# Designing a nanobody against a Streptomyces CATRA-associated protein

The target is a CATRA-Associated Small Protein domain-containing protein from Streptomyces, possibly just one domain of it.

Target sequence: MNDDRWARAAEDALTVLELLPDMEATPQEWARVEQLLATAVETAADRRDAEALTAAIREVKDLTGAYHGPARLPEQPPQPPGPPVLDRIPKLVQKIGRLLPGSDA

Starting nanobody (both chains are numbered sequentially): QVQLQESGGGLVQAGGSLRLSCAASGTPVSKRPTGWYRQAPGKEREFVATILKLGLTVYADSVKGRFTISRDNAKNTVYLQMNSLKPEDTAVYYCAVIDFSDGALAYWGQGTQVTVSS

Nothing here has been measured: every structure and every effect on binding is a model's prediction.

## CDR2 and CDR1

What does Val58→Gln do to the nanobody? Computed binding goes down sharply. In the starting design, this CDR2 valine rests against the target's Pro90, Val93 and Gln94, while the mutant cannot be placed reliably on the target. A longer, polar side chain probably suits this largely nonpolar patch poorly.

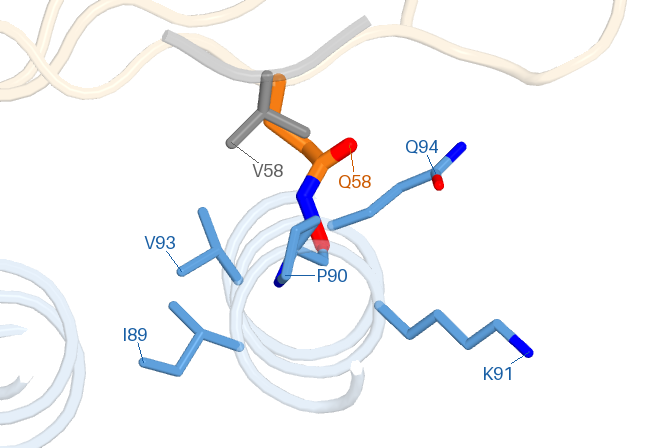
Val58→Gln near the target's Pro90, Val93 and Gln94, with the old side chain gray, the new one orange and target residues blue. Throughout, dashed lines are the polar contacts of just the one model drawn; a bond that most other predictions lack is treated as absent in the text.

How does Pro33→Met in CDR1 fare? It scores above the starting design and becomes the parent, the design on which further mutants are built. Proline has no lasting target contact, but the longer, flexible methionine reaches the target's Gly97. The nanobody also shifts, bringing its Ala106 and Trp108 against the target's Leu99. That extra nonpolar contact may explain the gain.

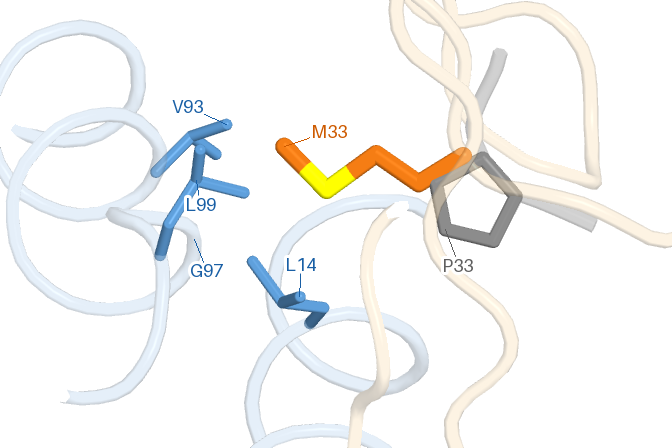
Pro33→Met with the target's Leu14, Val93, Gly97 and Leu99.

## CDR3 and the two ends of the target

What about Lys31→Ser + Ala104→Ile? The mutant is more likely to bind, by the model, and is the new parent. Position 31 makes no consistent contact either way. In CDR3, Ala104 meets only the target's Ala7, whereas isoleucine also reaches Trp6. The binder's Gly103 gains a backbone hydrogen bond to the target's Asp4, though Asp102 now lies near that like charge, and the Met33 contact with Gly97 disappears. The larger hydrophobic side chain is a plausible cause, but this mutant cannot separate the two substitutions.

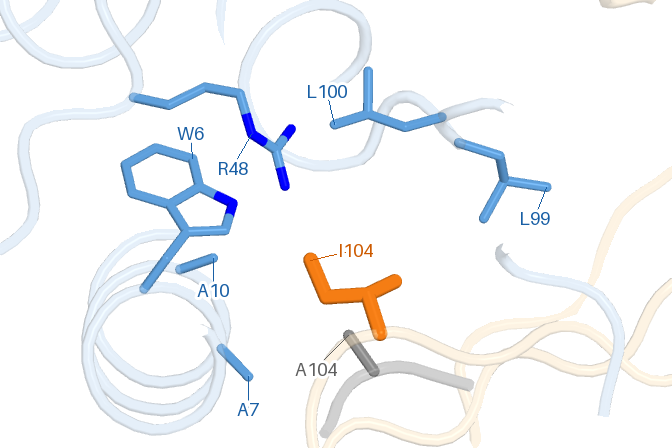
Ala104→Ile with target residues including Trp6, Ala7 and Ala10.

Where does Gly103→Ala + Ile104→Ala + Ala106→Asp land? Far below the parent. All three positions lose their hold as the nanobody shifts: the bond to the target's Asp4, the contacts with Trp6 and Ala7, and Ala106's contact with Leu99 and backbone bonds to the target's Ser103 and Ala105. A charged aspartate is probably a poor neighbour for leucine, although any of the three could contribute.

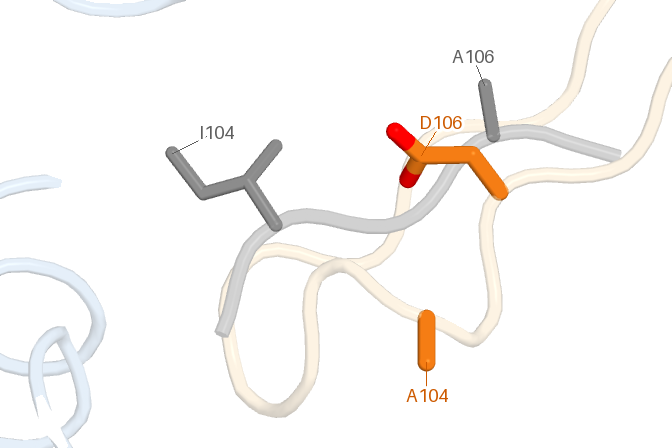
Ile104→Ala and Ala106→Asp, with the old binder overlaid on the new pose and no target residue close enough to draw.

Does Pro28→Thr + Thr34→Met change anything? It ranks worse than the parent. Neither CDR1 position steadily touches the target before or after, yet the nanobody moves, and its Tyr37, Gly103 and Ile104 lose the target's Leu99, Asp4 and Trp6, respectively. The effect appears to be indirect, perhaps through loop shape.

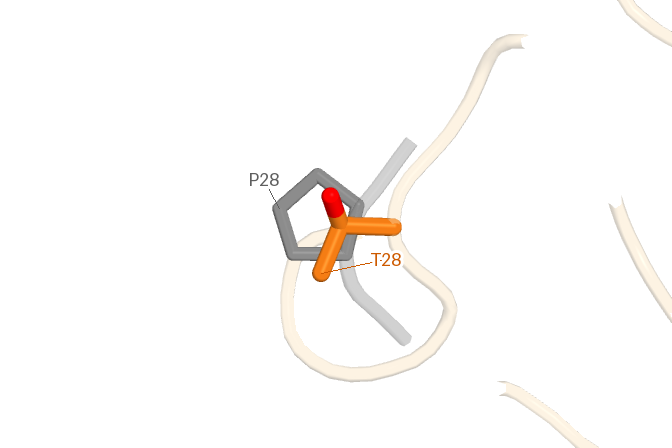
Pro28→Thr, with no target residue close enough to draw.

What happens with Leu54→Met + Asp102→Ser + Gly103→Asn? Computed binding falls a long way. Methionine keeps leucine's contacts with the target's Glu18 and Leu19 and adds Thr15. Serine removes the like-charge pairing with the target's Asp4, but Asn103 loses the backbone bond to that residue and only grazes Asp3. The binder's Ile104 also leaves Ala7. Since the CDR2 contacts survive, CDR3 is the likelier source of trouble.

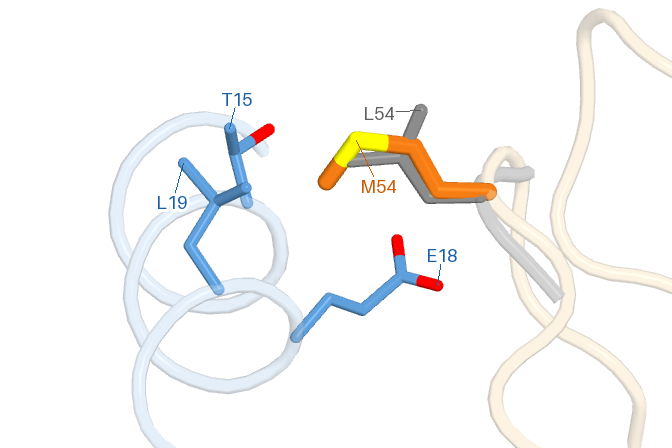
Leu54→Met beside the target's Thr15, Glu18 and Leu19.

How does Ile104→His + Tyr107→Arg compare? It scores below the parent. Histidine gives up isoleucine's contacts with the target's Trp6 and Ala7, and arginine gives up tyrosine's with Ala105. In the shifted pose, the binder's Phe47 and Leu52 also leave the target's Gln94 and Val93. Both new side chains are more polar, which may suit these nonpolar partners less well.

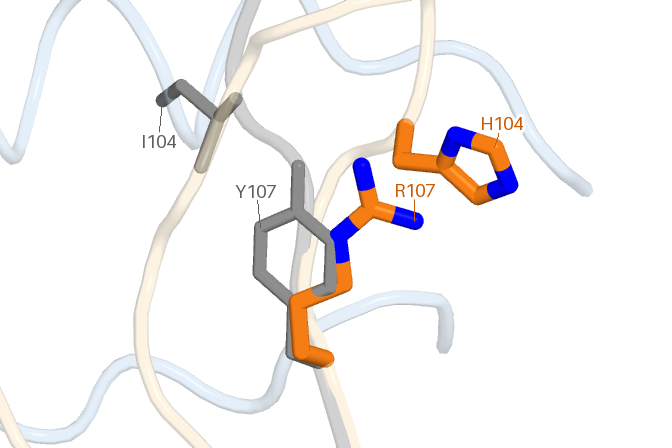
Ile104→His and Tyr107→Arg, with the old binder overlaid on the new pose and no target residue near enough to show.

## The target's Pro90 helix and its tail

What comes of Val58→Ile + Tyr59→Lys? The mutant is much less likely to bind, by the model. Isoleucine keeps the target's Val93 and Gln94 but loses Pro90, while Lys59 makes a backbone hydrogen bond to Gln94, which tyrosine only brushes in the parent. The pose moves, and CDR3 loses the target's Asp4 and Trp6. Position 58 may have little room for anything larger than valine, though the lysine could also be responsible.

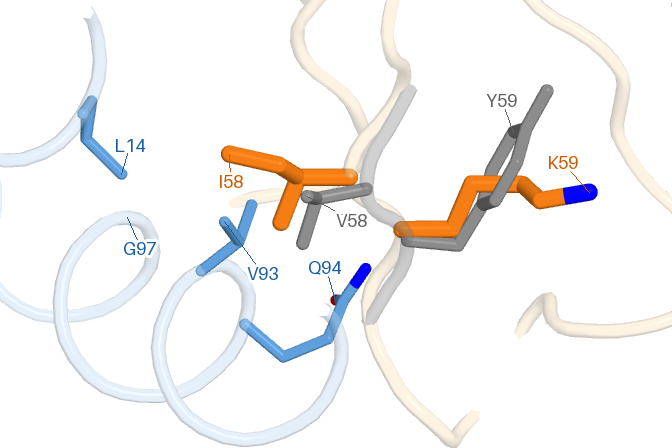
Val58→Ile and Tyr59→Lys near the target's Val93 and Gln94, with the old binder overlaid on the new pose.

And Gly103→Ala + Ile104→Val + Tyr107→Asp? Computed binding goes down. The three positions let go of their target partners: Asp4 for 103, Trp6 and Ala7 for 104, and Ala105 for 107. The nanobody shifts, and its Ala106 leaves the target's Leu99. Valine may be too short for isoleucine's role, or the loop may need glycine's flexibility.

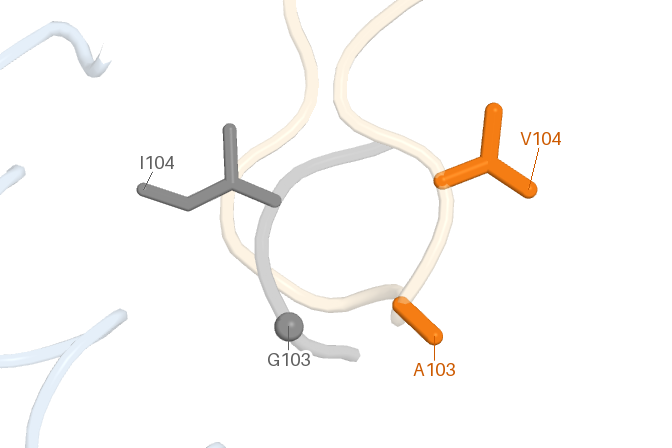
Ile104→Val and Gly103→Ala, with the old binder overlaid on the new pose and no target residue within drawing range.

What is the effect of Ile104→His + Ala106→Tyr? The pair ranks far worse than the parent. Histidine leaves the target's Trp6 and Ala7 and only skims Arg48 and Leu100. Tyrosine hydrogen-bonds to the backbone of the target's Gly97 and Arg98, replacing alanine's contacts with Leu99, Ser103 and Ala105. The binder's Tyr37 and Ile98 lose Leu99 too, suggesting that the bulky ring disrupts the cluster around that leucine.

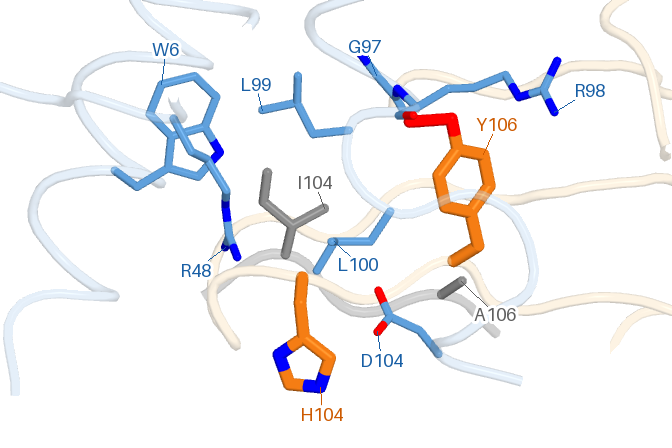
Ala106→Tyr and Ile104→His among target residues including Trp6, Arg48, Gly97, Arg98 and Leu99.

How does the model judge Leu54→Tyr + Ile104→Phe + Tyr107→Ser? It scores far below the parent. Tyr54 keeps the target's Glu18 but loses Leu19, and Ser107 loses Ala105. Phe104 still meets the target's Trp6, trading Ala7 for Ala10 and Arg98, while the pose shifts and Gly103's bond to Asp4 breaks. Shape may matter as much as hydrophobicity here, though no single substitution can be blamed.

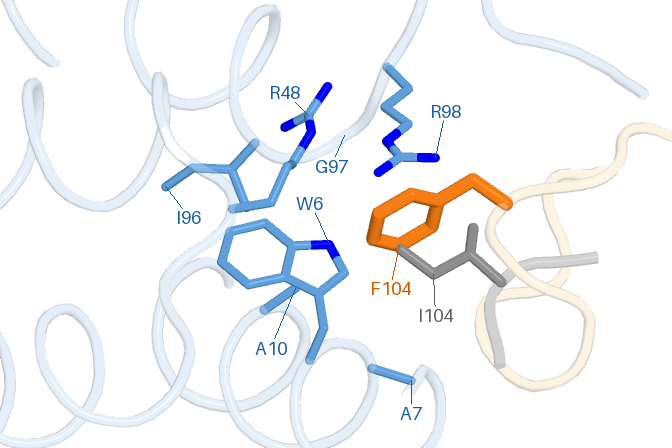
Ile104→Phe with target residues including Trp6, Ala7, Ala10 and Arg98.

## CDR2 around the target's Glu18

What does Lys53→Arg + Asp102→Asn bring? Computed binding stays about level, so the parent is kept. Lysine's salt bridge to the target's Glu11 gives way to an arginine hydrogen bond with Thr15. Neutral Asn102 ends the like-charge pairing and stays in light contact with the target's Asp4. The two effects may cancel, or both may be small.

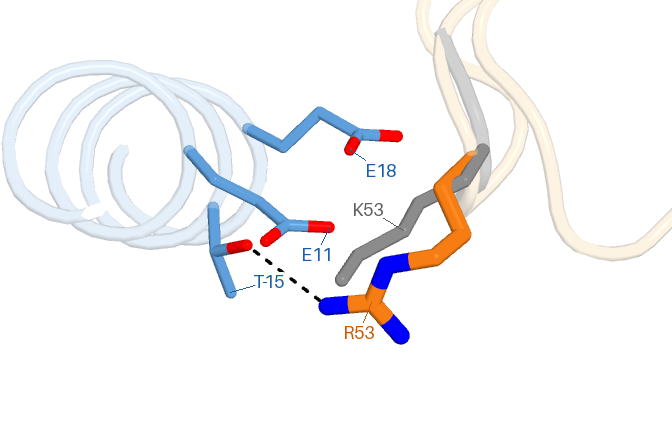
Lys53→Arg near the target's Glu11, Thr15 and Glu18.

Where does Thr50→Pro + Leu52→His + Val58→Gln rank? Far worse, and the model finds no dependable way to dock it. In the parent, Thr50 brushes the target's Val93, Leu52 lies against Leu14, Glu18 and Val93, and Val58 covers Pro90, Val93 and Gln94. Val58→Gln has a similar effect alone in the starting design, so this says little about the other two.

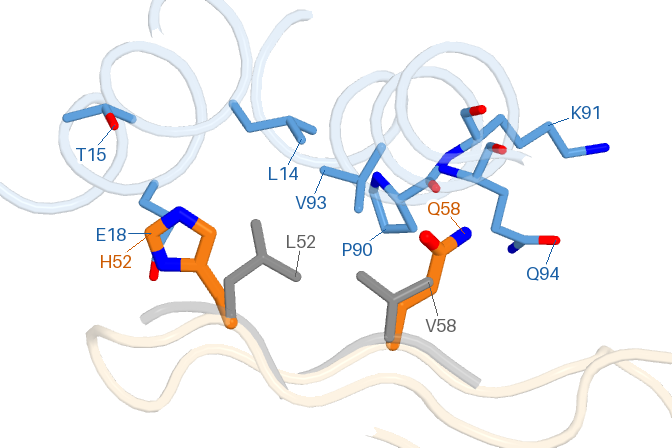
Val58→Gln and Leu52→His overlaid on the parent's pose, with target residues including Leu14, Glu18, Pro90 and Val93.

What follows from Leu56→Tyr + Asp102→Ser? Computed binding drops steeply. Leu56 lies against the target's Glu18 and bonds to it through the backbone. The mutant adopts a different pose, with tyrosine against the target's Leu86 and hydrogen-bonded to Asp87, while Ser102 makes no lasting contact. The ring may not fit beside Glu18, although the serine, which also appears in an earlier low-scoring mutant, could share the blame.

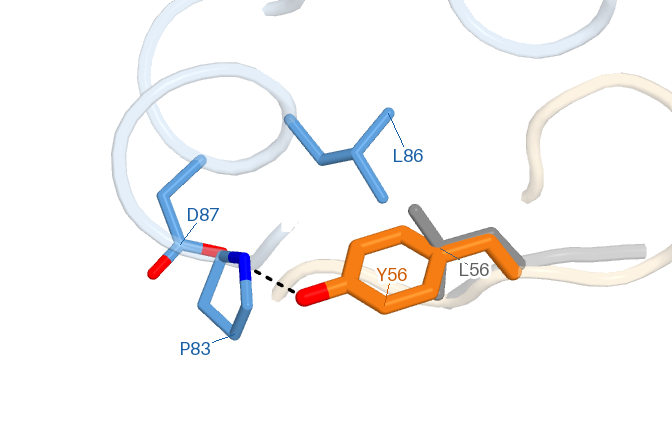
Leu56→Tyr with the target's Pro83, Leu86 and Asp87, and the old binder overlaid on the new pose.

How about Pro28→Thr + Leu54→Arg + Ala106→Thr? This mutant is less likely to bind, by the model. Position 28 stays off the target, and Arg54 preserves leucine's contacts with Glu18 and Leu19 without a new salt bridge. Thr106 loses alanine's contact with the target's Leu99 and its backbone bonds to the tail, and the binder's Ile98 and Ile104 lose Leu99 and Trp6. Even a modestly larger side chain may crowd position 106.

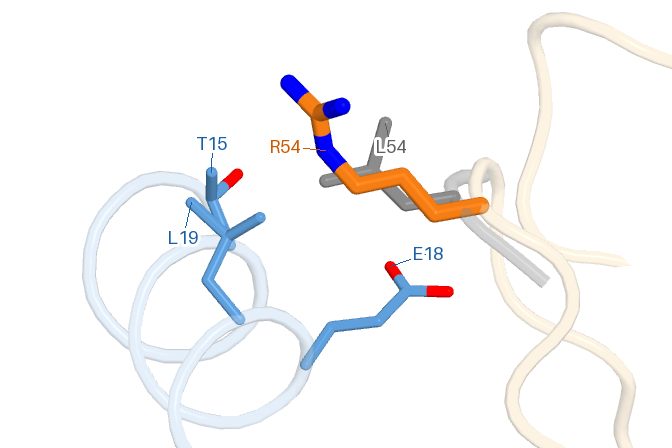
Leu54→Arg beside the target's Thr15, Glu18 and Leu19.

## CDR3 and CDR1 with their neighbours

What does Ile104→Ala do by itself? It scores far below the parent. Alanine loses the target's Trp6 and only grazes Ala7. Nearby, the binder's Gly103 loses its bond to Asp4, and Leu105 leaves the target's Ser103. This single substitution isolates the isoleucine's contribution and suggests that it steadies the surrounding loop as well as making contacts of its own.

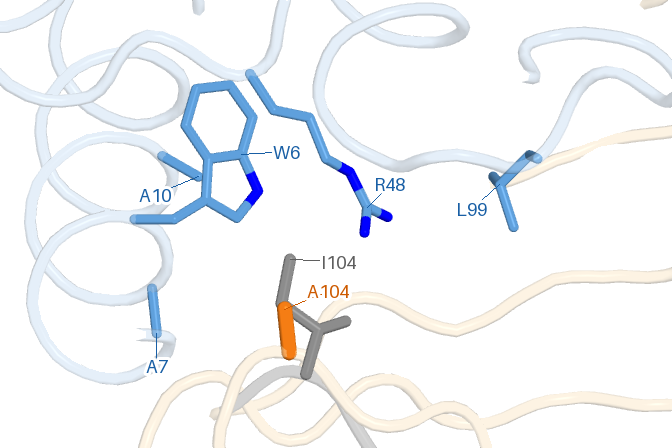
Ile104→Ala with target residues including Trp6, Ala7 and Ala10.

What happens with Pro28→Thr + Arg32→His + Thr34→Met? Computed binding goes up, and this mutant becomes the parent. None of these CDR1 positions has a steady target contact before or after, so contacts do not explain the gain. The same parent scores lower with only the substitutions at 28 and 34, so Arg32→His makes the difference in this combination. Its effect alone is untested.

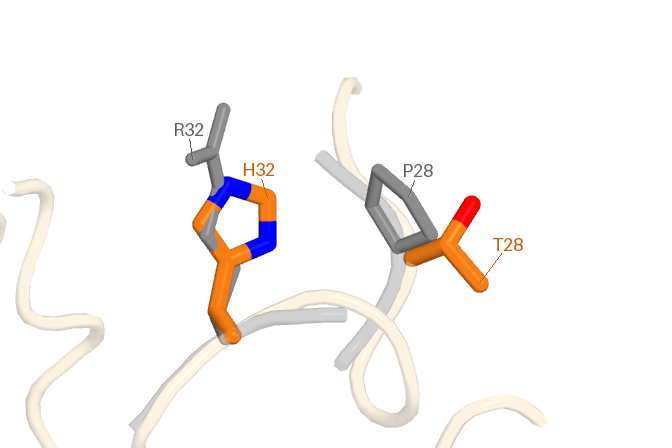
Pro28→Thr and Arg32→His, with no target residue close enough to draw.

How does Leu56→Ile + Asp102→Thr + Leu105→Val fare? It ranks far worse than the new parent, with no trustworthy placement on the target. In the parent, Leu56 holds the target's Glu18, Asp102 sits near Asp4, and Leu105 meets Ser103 and Ala105. All three replacements branch next to the backbone, which may restrict the loops' shapes, but the cause cannot be assigned.

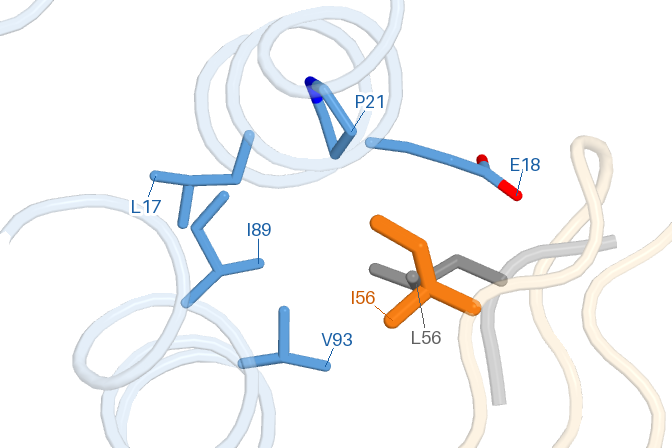
Leu56→Ile with target residues including Leu17, Glu18, Ile89 and Val93.

## The whole interface

The best design carries Pro28→Thr + Lys31→Ser + Arg32→His + Pro33→Met + Thr34→Met + Ala104→Ile. It scores far above the starting nanobody, and the model is confident of its interface.

Its sequence: QVQLQESGGGLVQAGGSLRLSCAASGTTVSSHMMGWYRQAPGKEREFVATILKLGLTVYADSVKGRFTISRDNAKNTVYLQMNSLKPEDTAVYYCAVIDFSDGILAYWGQGTQVTVSS

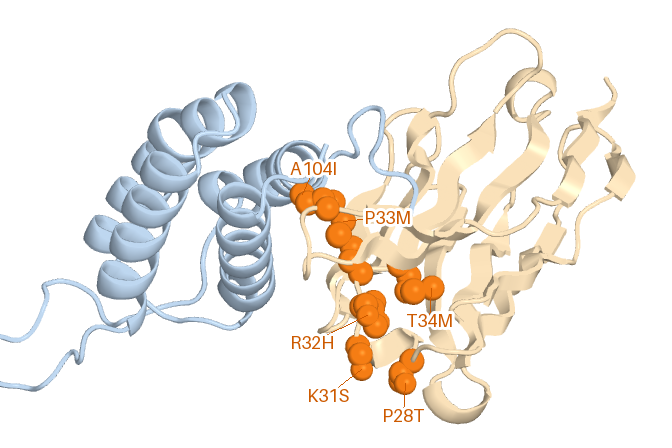
The final complex, with the target pale blue, the binder pale orange and the side chains that differ from the start as orange spheres.

## What this target wants

The predictions favor a CDR2 with compact, nonpolar side chains: Val58 on the target's Pro90, Val93 and Gln94, and Leu52 against Leu14, Glu18 and Val93. The backbone of binder residues 54 to 56 hydrogen-bonds to the target's Glu18, and Lys53 pairs with Glu11, though that salt bridge appears replaceable.

In CDR3, they favor isoleucine at 104, beside the target's Ala7 and at times Trp6. Every mutant with a smaller, aromatic or polar residue there scores lower. The binder's Phe100 lies along the same helix, and Gly103 bonds to the target's Asp4. A small Ala106 lets the loop bond to the target's tail, while joining Tyr37, Ile98 and Trp108 around the target's Leu99.

The clearest things to avoid are glutamine at 58 and alanine at 104. Replacing Leu56 or Gly103, enlarging Ala106 and removing the Tyr107 ring also accompany lower computed binding, though only in combined mutants. No mutant that removes the Asp102 charge scores above its parent. CDR1 can move the prediction either way without touching the target, so its substitutions are best judged in combination.